Tuning a minibinder against a DUF2695 protein

The target was a DUF2695 domain-containing protein from Ktedonospora formicarum, possibly a single domain of it: MSNKVPPFLSQATFDVLFTWLQERCKERHTLSGVHYTCAHTFEHTQRWLEQNGLEADAYLAHLRAHHISCDCAILQRLTDWP

The starting design was an 89-residue minibinder: SELLSLIARWTDRDGRRSRKLVVNARASRAEVEREFERFRREMRAAGDSYRARIRVARRFIRRLQRRFGEDVTAELGPSSGPSDFRLIN

The predicted pose of the binder on its target:
Amino acid sequence: MSNKVPPFLSQATFDVLFTWLQERCKERHTLSGVHYTCAHTFEHTQRWLEQNGLEADAYLAHLRAHHISCDCAILQRLTDWP
Amino acid sequence: SELLSLIARWTDRDGRRSRKLVVNARASRAEVEREFERFRREMRAAGDSYRARIRVARRFIRRLQRRFGEDVTAELGPSSGPSDFRLIN
């Protein structure tokens, strides 16, 4: 409970973002852990939100306030979103 | 042990989002087959929730990594085409 991120986007909207990110931040599993192609920014999330007319600055601030700081952190930590 | 590949494809309830898991492992075929059957059961139990199925897939990968060590790699992402669960040498 303590690590949950409160909802901001609708579930339907978030599901589309999640899928879009999976194509761009390839998820690979090795013994050393889970790896993503990620610049450790919100590059792809921000682009998708802007392309879809959503409030990117507000959503990204919301994510940062809950210690989600990049595209791959969305994929890694928000599978059970919110 | 032998070098094995497995491919699993599945589609969410509305048929719009398909996922693919590709696993490569140096492992016992019999042990991989047992884990793969458990994975199939868990995928059926997850129903049509696409994020629940991702959780099941990630858990399956972790179980293989615990059993077979550093010789297990996997890739999980979007896909197209029909549902299919195959083990390949």

The site combined a helical face of the target, carrying F14, D15, F18, T19, Q22 and E23, with a short strand from R28 to T30 and loops bearing E27, T79 and D80. The binder brought its second helix and second strand against this surface, while its third strand made backbone hydrogen bonds to target E27 and H29.

All structures and outcomes here were computed, not measured in the lab. Each trial was compared with the best design so far, called the reference.

The first trial, E75T on the binder's third strand, scored about level with the reference and was not kept. Glutamate had rested against target R28, whereas threonine only grazed E27 and R28. Binder I54 gained contact with target F18, and binder R58 lost its hydrogen bond to T79.

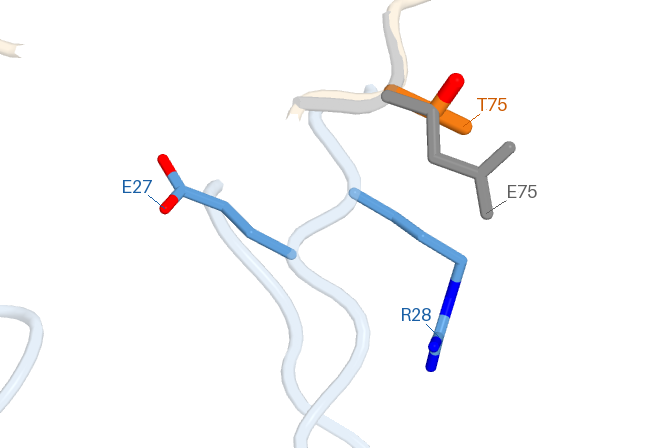
E75T beside target E27 and R28, with the old side chain in gray, the new one in orange and target residues in blue. Each close-up shows one of several predicted models, with close polar atoms joined by dashes; some don't hold up in repeat predictions, and the text doesn't count them.

R19Q, on the second strand, was predicted to bind much more tightly and became the reference. Both side chains hydrogen-bonded to target Q22, but now binder Y50 also bonded to target T19, and I54 settled against F18. Glutamine may suit this spot because it supplies the bond without adding bulk and charge to an arginine-rich face.

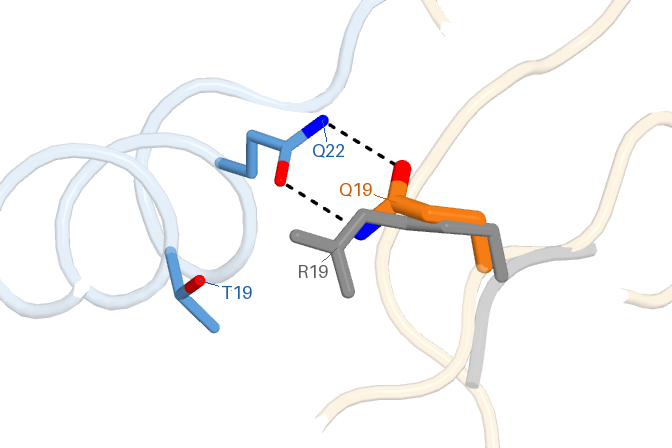
R19Q with target T19 and Q22.

R51E+T73R was computed to be strongly unfavorable. On the second helix, R51 had lain against target F14, F18, T79 and W81 and formed a salt bridge with D15. Glutamate instead put a negative charge near target D80, and the binder shifted. Position 73 only brushed target H29 before and after, so the charge reversal is the likelier cause, though it was not tested alone.

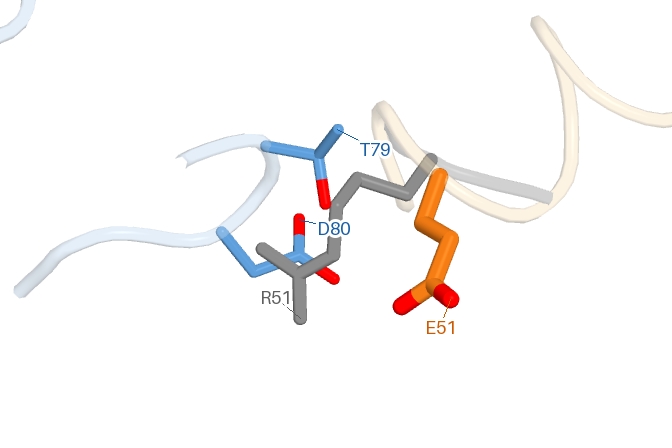
R51E with target T79 and D80, the old binder laid onto the new pose.

T73V left the modelled interaction about as strong as before. Valine, which replaces threonine's hydroxyl with a methyl group, made only glancing contact with target H29 and T30 from the third strand, so there was probably little surface to bury.

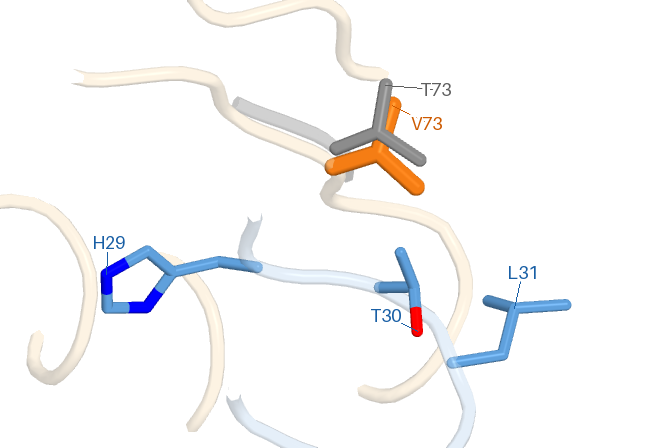
T73V with target H29, T30 and L31.

N24H was computed to be neutral. Neither asparagine nor histidine at this second-strand position made lasting contact with the target, and the reference stayed as it was.

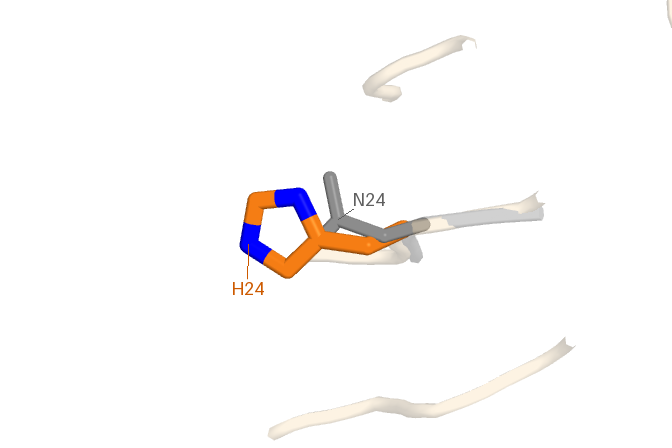
N24H, with no target residue near enough to draw.

P78D was expected to give a much weaker binder. The third-strand proline had nestled against target T19, Q22 and E23. Aspartate retained only E23, bringing like charges together, and binder Y50 lost its hydrogen bonds to T19 and Q22. Repulsion and lost packing both plausibly contributed.

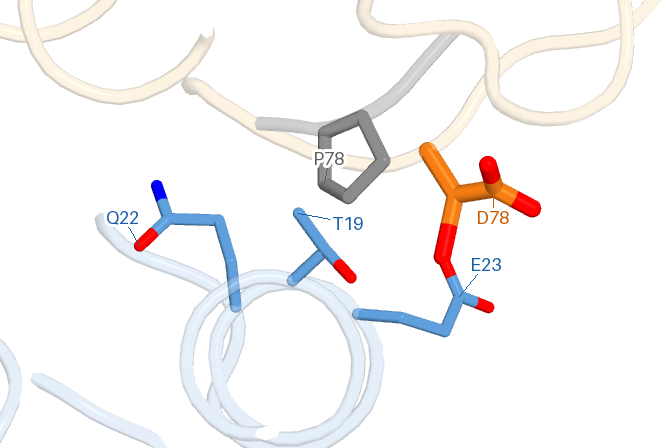
P78D with target T19, Q22 and E23.

T73S scored about the same as the reference. Serine skimmed target H29 just as threonine had. Together with the valine result, this suggests that the choice among small side chains matters little here.

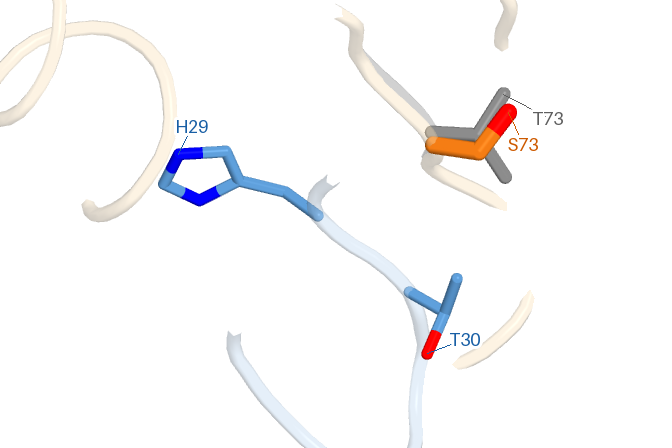
T73S with target H29 and T30.

R55N, on the second helix, was predicted to bind about as tightly as the reference and was not adopted. Arginine's salt bridge to target D80 became a hydrogen bond from asparagine. A neutral polar partner apparently served this acid about as well as a charged one.

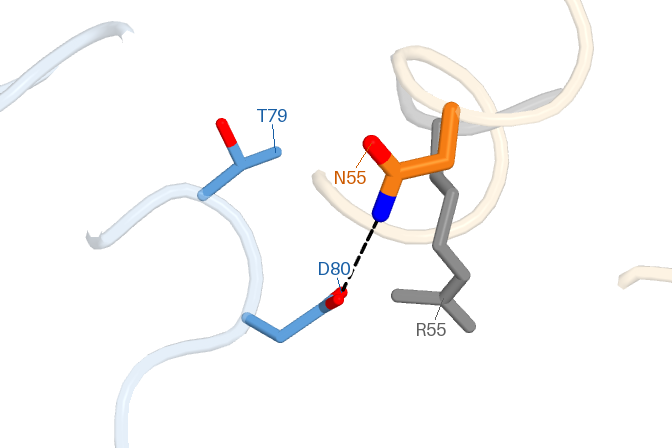
R55N with target T79 and D80.

Q19Y scored far below the reference. Glutamine had hydrogen-bonded to target Q22, but the tyrosine variant could not be placed reliably on the target. A rigid aromatic ring may fit poorly where a flexible amide sat, although there were no dependable new contacts to confirm that.

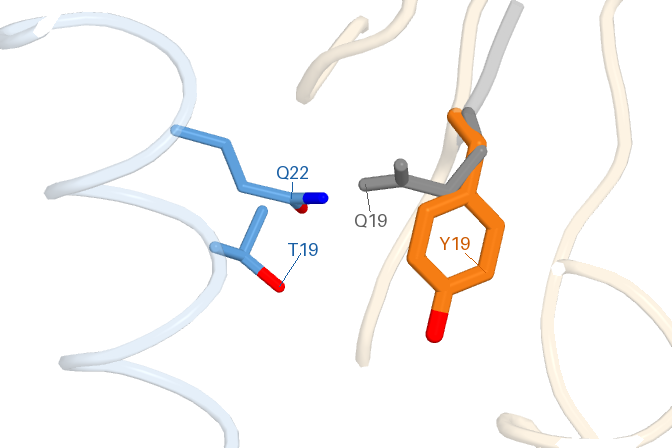
Q19Y with target T19 and Q22.

With R51S+R58M, the modelled interaction got much weaker, and no convincing binding arrangement emerged. R58, on the second helix, had formed a salt bridge with target E27 and hydrogen bonds to Y36, T79 and the backbone of L75. Methionine cannot reproduce that network, and serine lacks R51's reach across the target's aromatic residues to D15. Either loss, or both, could have been responsible.

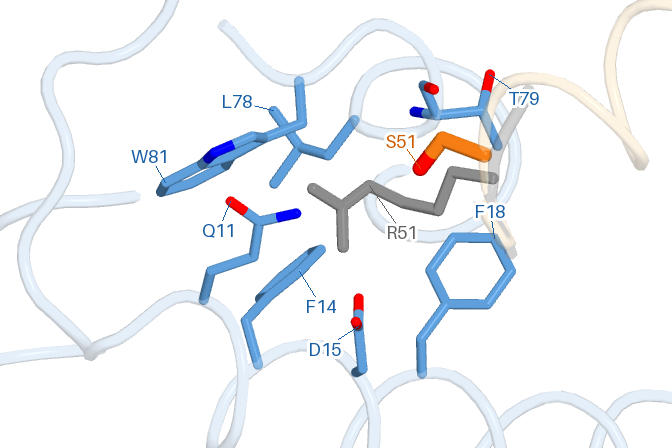
R51S laid onto the earlier design's pose, with target residues including F14, D15, F18, T79 and W81.

A74D+G77V, both on the third strand, was computed to be highly unfavorable. A74 had leaned on target H29 and shared a backbone hydrogen bond with it, while G77 lightly touched Q22. The variant's placement was uncertain. Aspartate is a poor strand former and valine restricts a backbone that glycine leaves flexible, but the trial could not separate these possibilities.

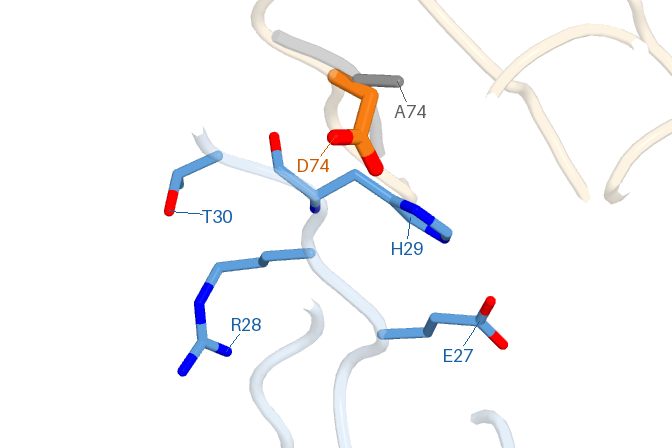
A74D laid onto the earlier design's pose, with target E27, R28, H29 and T30.

L76A was predicted to bind far more weakly and yielded no trustworthy complex. Leucine had both pressed against target E27 and paired with its backbone. Alanine can make the same backbone bond, so the larger side chain probably mattered, either by covering E27 or by holding the third strand in place.

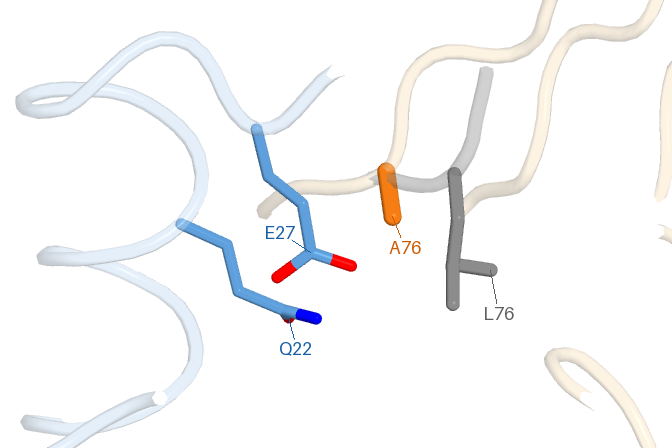
L76A with target Q22 and E27.

Y50M, on the second helix, scored above the reference and was carried forward with R19Q. Tyrosine's hydrogen bonds to target T19 and Q22 gave way to methionine lying against D15 and F18. A flexible, nonpolar side chain fits well against a phenylalanine ring, and that packing seems to have been worth more than the polar bonds it replaced.

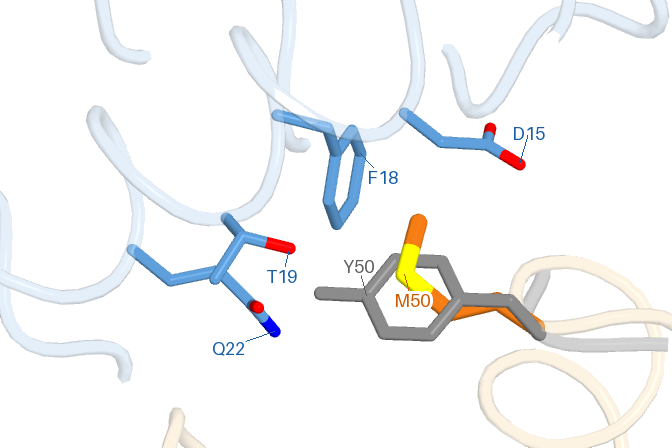
Y50M with target D15, F18, T19 and Q22.

G77R was expected to make a weaker binder. Where glycine had scarcely reached target Q22, arginine extended from the third strand to lie against K26. The added contact brought positive charges together, which probably outweighed any benefit. Losing glycine's flexibility may also have played a part.

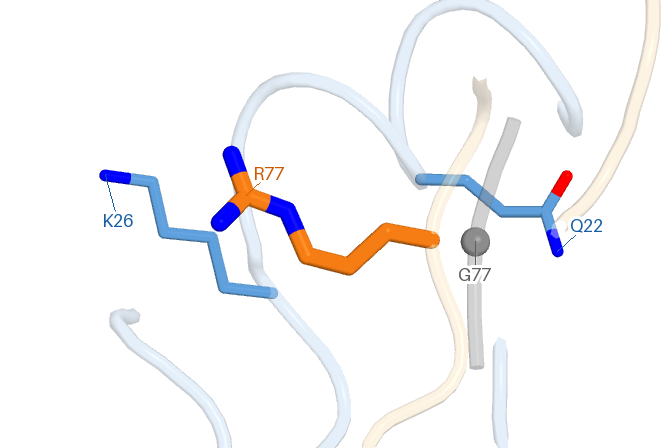
G77R with target Q22 and K26.

Q65I, on the second helix, was computed to be roughly neutral and was not kept. A hydrogen bond to the backbone of target T30 was exchanged for packing against H29, T30 and L31, while binder A74 lost its packing on H29. The gains and losses appear to have cancelled.

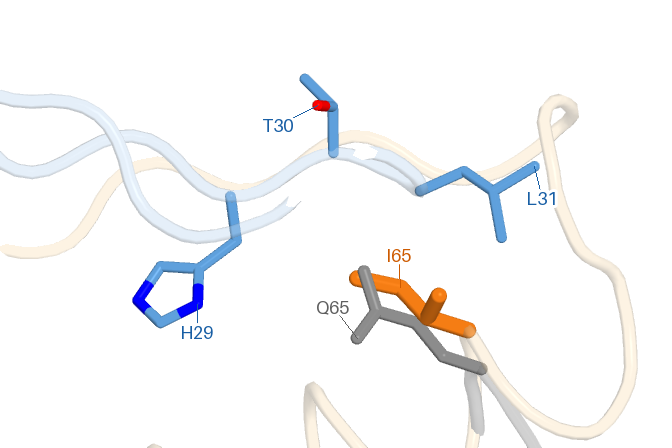
Q65I with target H29, T30 and L31.

M50R made the modelled interaction much weaker. Arginine gave up methionine's contacts with target D15 and F18 to touch and hydrogen-bond to T19, and binder Q65 lost its bond to T30. Like tyrosine, it bonded to T19 and scored below methionine, suggesting that nonpolar packing toward F18 suits this position better.

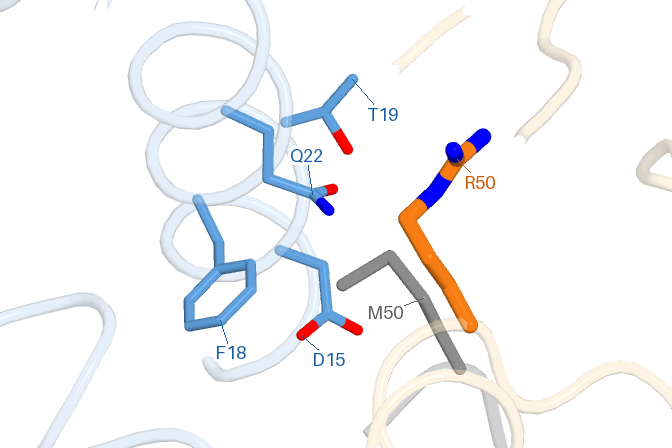
M50R with target D15, F18, T19 and Q22.

A25L+S49R was predicted to bind more tightly and became the reference. Neither position 25, on the second strand, nor position 49, in the loop before the second helix, made sustained contact with the target before or after. The contacts do not explain this gain, and neither change can be credited alone.

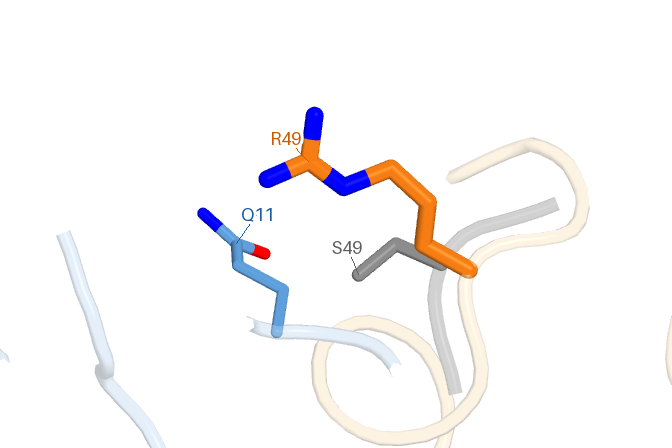
S49R with target Q11.

The best design combined R19Q+A25L+S49R+Y50M. Its interface was modelled with confidence, and it was expected to be a much stronger binder than the starting design.

Its sequence was: SELLSLIARWTDRDGRRSQKLVVNLRASRAEVEREFERFRREMRAAGDRMRARIRVARRFIRRLQRRFGEDVTAELGPSSGPSDFRLIN

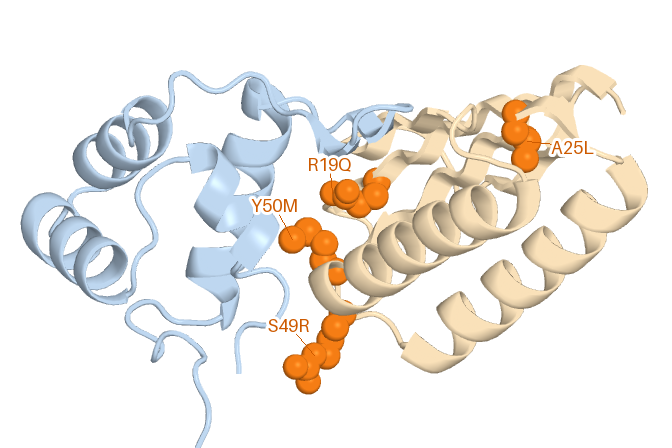
The final complex, with the target in pale blue, the binder in pale orange and side chains that differ from the start as orange spheres.

For this target, the predictions favored a helix with long, basic side chains at binder positions 51 and 58: one arginine reaching across target F14 and F18 to D15, the other linking E27, Y36, T79 and the L75 backbone. Both were only ever replaced alongside another change, so their individual worth remains an inference. Nearby, the predictions preferred flexible, nonpolar methionine at binder position 50 against target F18, and neutral glutamine at 19 to bond with Q22. Along the third strand, they favored keeping alanine at 74 and leucine at 76, paired with target H29 and E27, followed by glycine at 77 and proline at 78 beside the target helix.

Binder positions 24, 55, 65, 73 and 75 tolerated the single changes tried. The predictions argued against an aromatic ring at 19, arginine at 50 and a shortened side chain at 76. They also disfavored designs that brought like charges together, whether an acid near target E23 or D80 or a base near K26.